Q: The target is an HTH gntR-type domain-containing protein.

Target sequence: MPIPMGYRRIAEDLRTRIAAGEYQAGTRLPTYRELAEMYSAGVSTIQKAVLLLQAEGVVVGVQGAGLYVAEERPEA

Starting nanobody, numbered sequentially along its chain: EVQLVESGGGLVQPGGSLRLSCVGSGRTFELNAMGWYRQAPGQEPEFLARINKKGSTYYADSVKGRFTISRDLAKSTVYLQMDYLKPEDTAVYYCNADPPGSFGLAWGQGTQVTVSS

Backbone model:
Amino acid sequence: MPIPMGYRRIAEDLRTRIAAGEYQAGTRLPTYRELAEMYSAGVSTIQKAVLLLQAEGVVVGVQGAGLYVAEERPEA
Amino acid sequence: EVQLVESGGGLVQPGGSLRLSCVGSGRTFELNAMGWYRQAPGQEPEFLARINKKGSTYYADSVKGRFTISRDLAKSTVYLQMDYLKPEDTAVYYCNADPPGSFGLAWGQGTQVTVSS
Repeated sequence: MPIPMGYRRIAEDLRTRIAAGEYQAGTRLPTYRELAEMYSAGVSTIQKAVLLLQAEGVVVGVQGAGLYVAEERPEA
Repeated sequence: EVQLVESGGGLVQPGGSLRLSCVGSGRTFELNAMGWYRQAPGQEPEFLARINKKGSTYYADSVKGRFTISRDLAKSTVYLQMDYLKPEDTAVYYCNADPPGSFGLAWGQGTQVTVSS
């Protein structure tokens, strides 16, 4: 039986991937649609997960440019 | 398509050890991140350990020092060595992977671990 992931667990999973270096600081994350496919979830679920990560300072949204991993050093 | 099969679960006494295996077929192991999770009855799934495409590992604080993730690329297998097991480690253990060329996660069917005297 597959493990169901609600938006909190999706946020946690993305956080672990970032911490493990799969997405480097200051780089672009997959789009909402790509993340929805990855987790077999609706886009609204991904939006909630991303909101949690944004509130924690892990991810930044840039209007018109997409989602980025938050930076601990200067972005070029 | 990627298929994952977990094995190595069972009944073990507190303080004991088990090694779980996750055998993959297809494209899973050469470049993809893989992870171990567990789910106890009535609980949400819990992340345990992850190994990324480069072989770097990351652990949840709850298991750091007791669990070790590793892999054998020649056997297309990821392992979870579990030491000093406690009754709260009782759960169904799952592995997952990101299949190449697909955005959907692949999950195994799970293997039961029961820690009880």

A: Every structure and outcome here is predicted by a model, with no binding measurements behind it.

Q: Can I order Asn32Ser without worrying about losing binding?

A: Yes, binding is predicted to improve. Neither asparagine nor serine at this CDR1 position keeps a contact with the target, so the contacts do not explain the gain. This variant becomes the parent sequence.

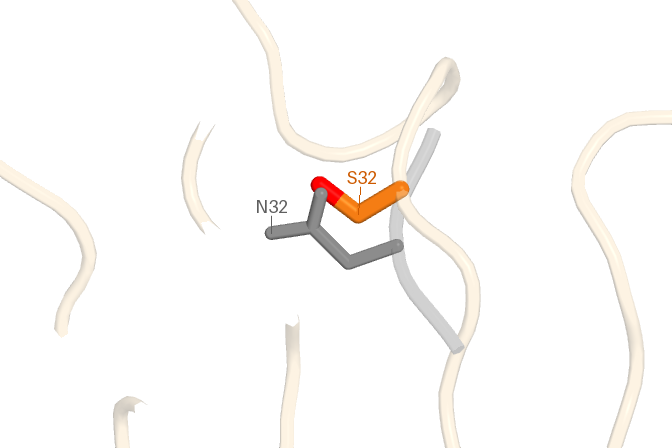
Asn32Ser is shown with the old side chain gray and the new one orange; target residues, blue in close-ups, are too distant to appear here. These views use one predicted model apiece and draw its polar contacts as dashes; the text follows the consensus of the predictions, so the two can differ.

Q: How would binding shift if the binder took on Arg50Met/Asn52Met?

A: It is predicted to weaken sharply, so the parent sequence stays. In CDR2, Arg50 forms a salt bridge with target Glu22, and Asn52 hydrogen-bonds to the backbone of target Ala20. The variant cannot be placed reliably, perhaps because methionine reproduces neither polar interaction.

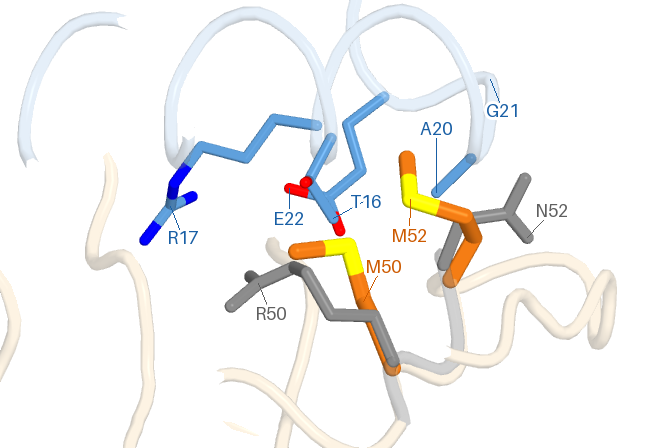
Arg50Met/Asn52Met is overlaid on the parent pose near target Arg17, Ala20 and Glu22.

Q: Will the target be bound less tightly after Ala33Gly/Phe103Met?

A: Yes, less tightly in the prediction, and the pair is dropped. In CDR1, Gly33 only grazes target Glu22, which Ala33 rests against. In CDR3, Phe103 meets target Pro30, Glu34 and Glu37 and shares a backbone hydrogen bond with Met38, whereas Met103 holds no lasting contact. Either replacement could be responsible.

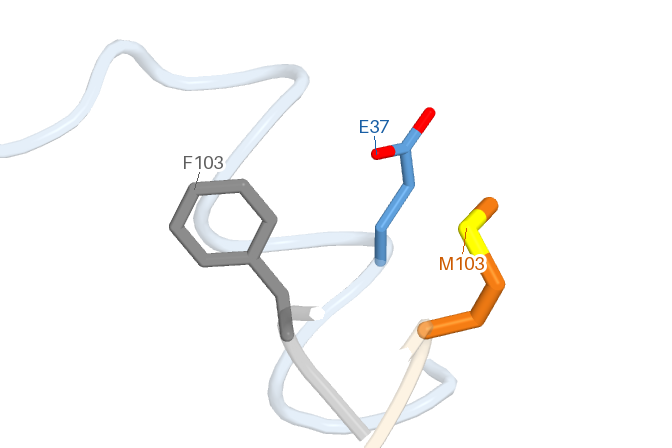
Phe103Met appears beside target Glu37, with the parent binder overlaid on the new pose.

Q: Assess whether Asp98Asn/Leu105Asp is likely to gain or lose affinity.

A: It is predicted to gain affinity and becomes the parent sequence. The salt bridge to target Arg17 moves within CDR3, from position 98 to Asp105, while Leu105's contacts with target Met38 and Tyr39 are lost. Neutral Asn98 also removes a negative charge near target Glu22. Keeping the bridge while easing that repulsion may explain the gain.

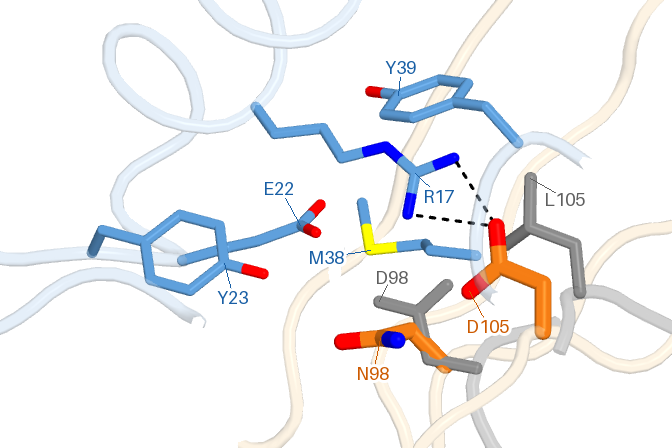
Asp98Asn/Leu105Asp is shown with target Arg17, Glu22, Tyr23, Met38 and Tyr39.

Q: Can I order Phe103Met/Gly104Arg without risking binding?

A: Yes, binding is expected to improve, and both replacements join the parent sequence. Met103 makes lighter contact than phenylalanine, but Arg104 adds a salt bridge to Glu37 on a target helix, which glycine cannot offer. Binder Ser102 now meets target Glu34, and Asp105 gains a backbone hydrogen bond with target Met38. The charge pair plausibly helps, though no variant isolates it.

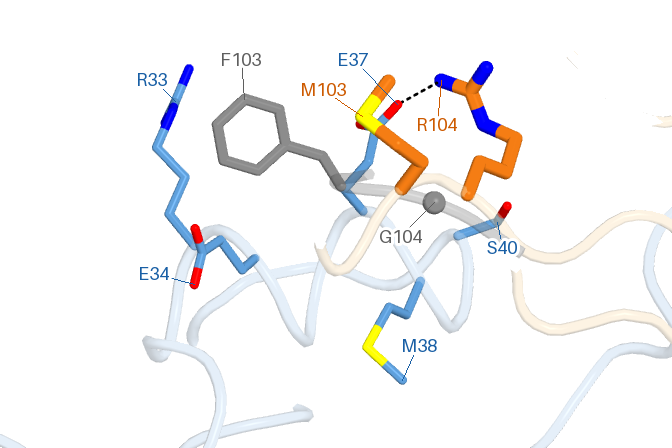
Phe103Met/Gly104Arg is shown with target Glu34, Glu37 and Met38.

Q: How would binding shift with Asn52Gly?

A: Predicted binding weakens greatly, and no dependable pose emerges. Binder Asn52 only brushes target Ala20, Gly21 and Glu22 in the parent sequence, so its contacts hardly explain so large a loss. Glycine may make CDR2 too flexible. Asparagine stays.

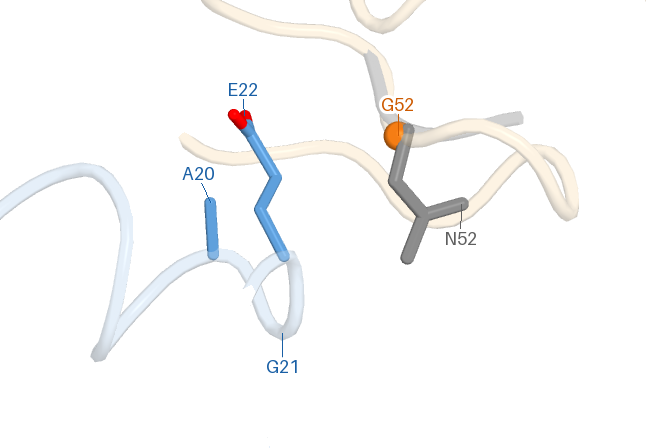
Asn52Gly is overlaid on the parent pose beside target Ala20, Gly21 and Glu22.

Q: Will the target be bound less tightly after Met34Thr/Asn52Gly?

A: Yes, far less tightly according to the model, which finds no convincing placement. Met34 in CDR1 has no regular target contact. Asn52Gly causes a large loss by itself, so the effect of threonine is unknown. Neither is kept.

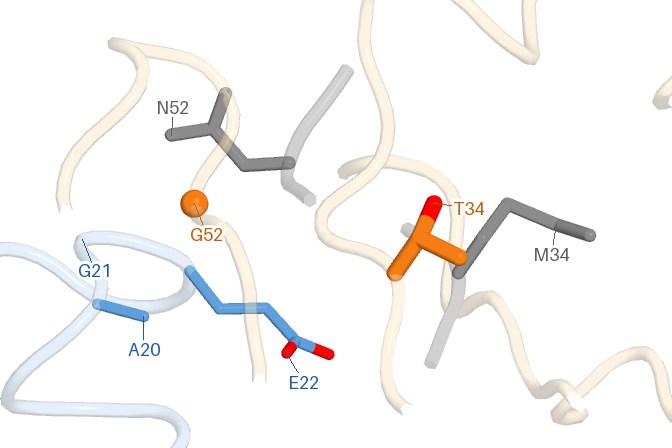
Met34Thr/Asn52Gly is shown with target Ala20, Gly21 and Glu22.

Q: Is Ser56Lys/Pro100Trp likely to gain or lose affinity?

A: It is predicted to lose a great deal and is set aside. Lys56 in CDR2 reaches target Ala20, which serine does not, while CDR3 position 100 stays out of steady contact. Binder Ser102 loses target Glu34. An added contact need not improve the interface as a whole.

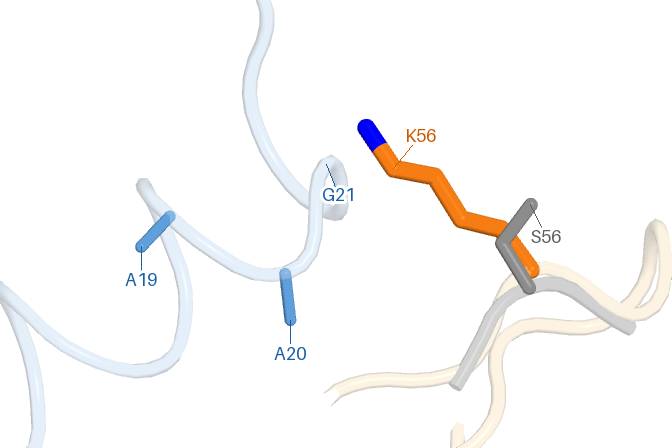
Ser56Lys is shown with target Ala19, Ala20 and Gly21.

Q: Can I order Pro100Trp alone without losing binding?

A: No, predicted binding drops, so proline stays. Tryptophan finds no stable partner, and binder Ser102, Arg104 and Asp105 each lose a contact with the target's Glu34 to Met38 stretch, although the framework gains contacts with target Met5. Proline may hold CDR3 in shape. The loss is smaller than with Ser56Lys included, suggesting that lysine adds harm.

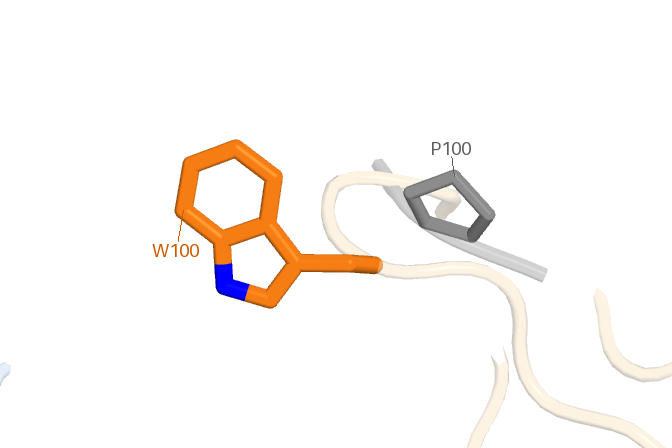
Pro100Trp is shown with no target residue near enough to draw.

Q: How would binding shift if the binder took on Asn52Arg/Met103Phe?

A: It is expected to weaken severely, and the parent sequence stands. Both outgoing residues touch the target only lightly, and the variant's pose is too uncertain to interpret. Earlier parent sequences accommodate Phe103, which casts suspicion on bulky Arg52 without proving it responsible.

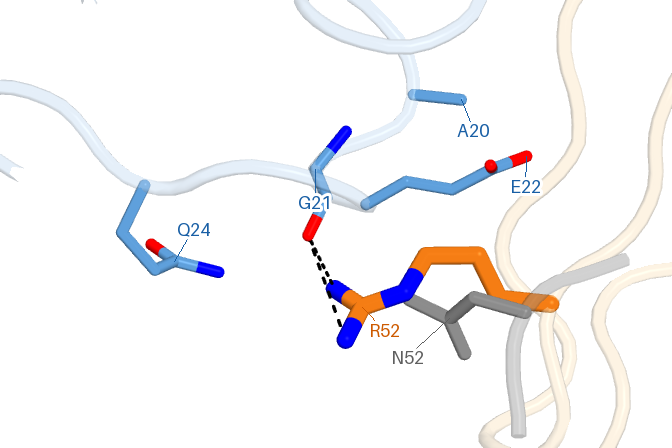
Asn52Arg is shown with target Ala20, Gly21, Glu22 and Gln24.

Q: Will the target be bound less tightly after Asn52Gly/Pro99Leu?

A: Yes, much less tightly as modelled, with no trustworthy pose, so both are discarded. Pro99 in CDR3 has no persistent target contact to lose. Asn52Gly could account for the whole decline, leaving leucine's effect unresolved.

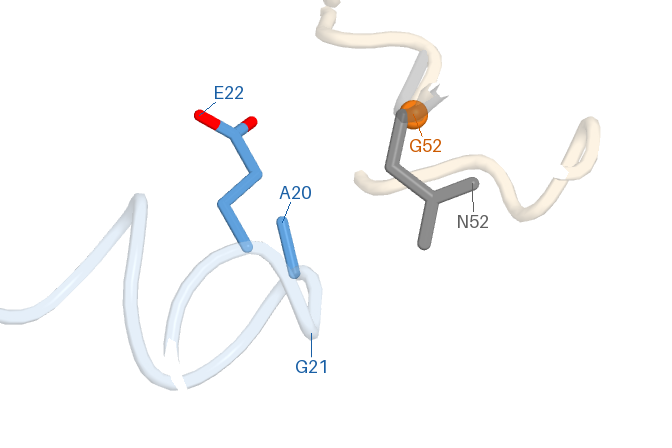
Asn52Gly is superimposed on the parent pose near target Ala20, Gly21 and Glu22.

Q: Assess whether Ile51Lys/Ser56Lys is likely to gain or lose affinity.

A: A large loss is predicted, and neither CDR2 replacement is kept. Lys56 lies against target Ala20 and hydrogen-bonds to the Ala19 backbone, but CDR3 loses its contact with target Glu34 and its backbone bond to Met38. Position 51 engages the target in neither form, so a charge there may instead disturb the nanobody's own packing.

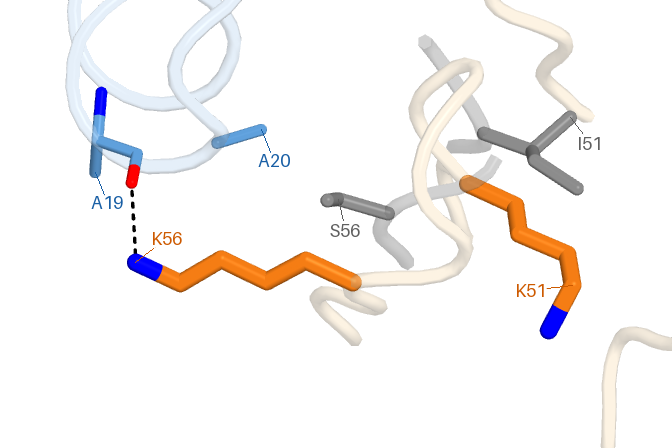
Ile51Lys/Ser56Lys is shown with target Ala19 and Ala20.

Q: Can I order Asn96Glu/Arg104His without worrying about binding?

A: No, computed binding falls steeply and the placement becomes unreliable, so the parent sequence stays. Histidine is shorter than arginine and mostly neutral, so it probably cannot keep the salt bridge to target Glu37. In CDR3, Asn96 only skims target Arg17, and the effect of an acid there cannot be separated out.

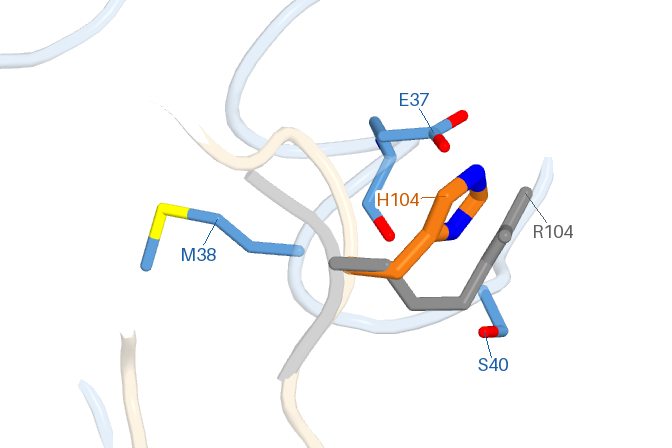
Arg104His is overlaid on the parent pose with target Glu37, Met38 and Ser40.

Q: How would binding shift with Asn96Tyr/Asp105Val?

A: It is predicted to weaken greatly, with no credible pose, and the pair is dropped. Valine cannot replace Asp105's salt bridge to target Arg17, and tyrosine at binder position 96 might crowd that same arginine.

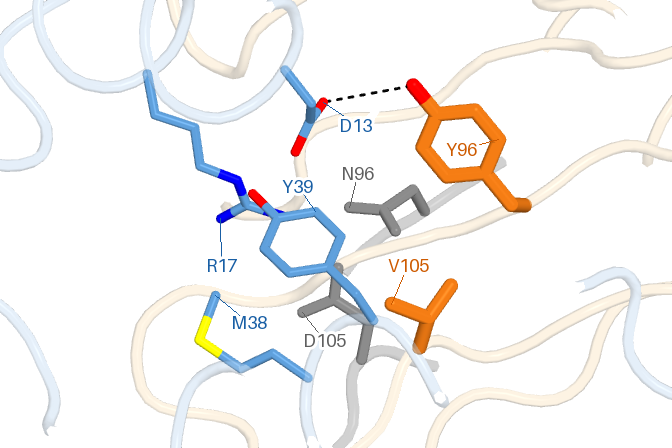
Asn96Tyr/Asp105Val is shown with target Asp13, Arg17, Met38 and Tyr39.

Q: Will the target be bound less tightly after Asp105Tyr?

A: Yes, far less tightly in the prediction, so aspartate stays. Tyr105 hydrogen-bonds to target Asp13 and Arg17 and leans on Met38 and Tyr39, but gives up the salt bridge and the backbone bond. This single replacement suggests that a compact acid suits the site better than a large neutral ring.

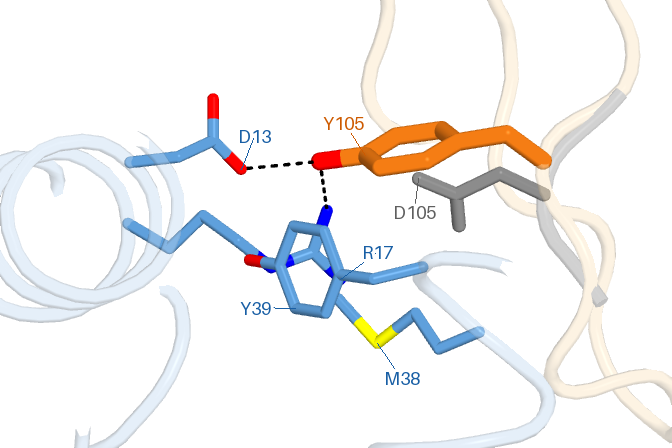
Asp105Tyr is shown with target Asp13, Arg17, Met38 and Tyr39.

Q: Is Tyr58Met/Met103Arg likely to gain or lose affinity?

A: It is expected to lose heavily and is not adopted. Met58 in CDR2 covers target Thr16, Ala19 and Ala20 as tyrosine does, and Arg103 makes only glancing contact, with no salt bridge. CDR3 again loses Ser102's contact with target Glu34 and Asp105's backbone bond to target Met38. Which replacement causes this is unclear.

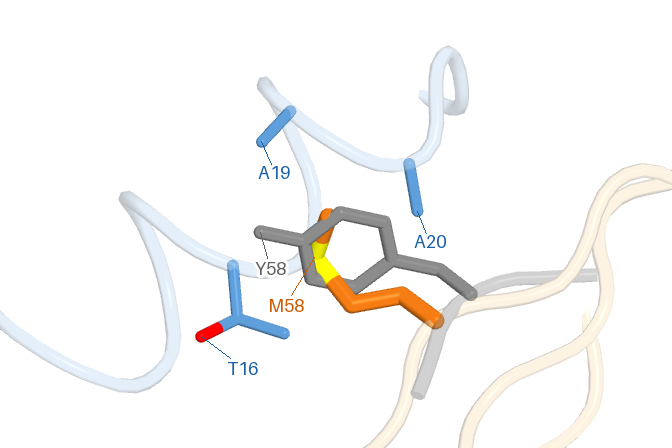
Tyr58Met is shown with target Thr16, Ala19 and Ala20.

Q: Which design comes out best overall?

A: The one carrying Asn32Ser/Asp98Asn/Phe103Met/Gly104Arg/Leu105Asp. Its predicted binding is far better than the starting nanobody's, with moderate confidence in the modelled interface.

Final sequence: EVQLVESGGGLVQPGGSLRLSCVGSGRTFELSAMGWYRQAPGQEPEFLARINKKGSTYYADSVKGRFTISRDLAKSTVYLQMDYLKPEDTAVYYCNANPPGSMRDAWGQGTQVTVSS

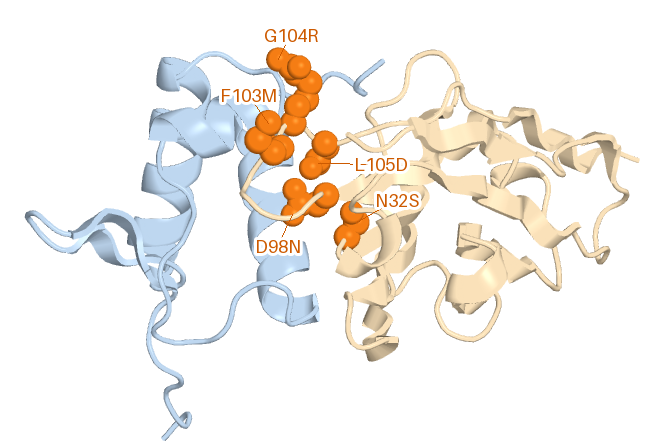
The whole complex shows the target in pale blue and the binder in pale orange, with side chains that differ from the start as orange spheres.

Q: What does this target want from a binder?

A: The predictions favor complementary charges: binder Asp105 against target Arg17, Arg104 against Glu37, Arg50 against Glu22 and Glu44 against Arg9, with a neutral residue at binder position 98.

Aromatic side chains supply much of the rest. Binder Phe47 and Tyr58 cover the target helix around Thr16, Tyr37 hydrogen-bonds to target Asp13, and Tyr94 and Trp107 join Pro45 against the target's N-terminal loop. These framework roles rest on modelled contacts alone.

The predictions also favor binder Ser32, Asn52 and Pro100, despite little or no direct contact. They disfavor glycine at 52, tryptophan at 100, losing the acid at 105 and, less certainly, lysine at 56. New contacts do not appear to pay when they cost CDR3 its hold on target Glu34 and Met38.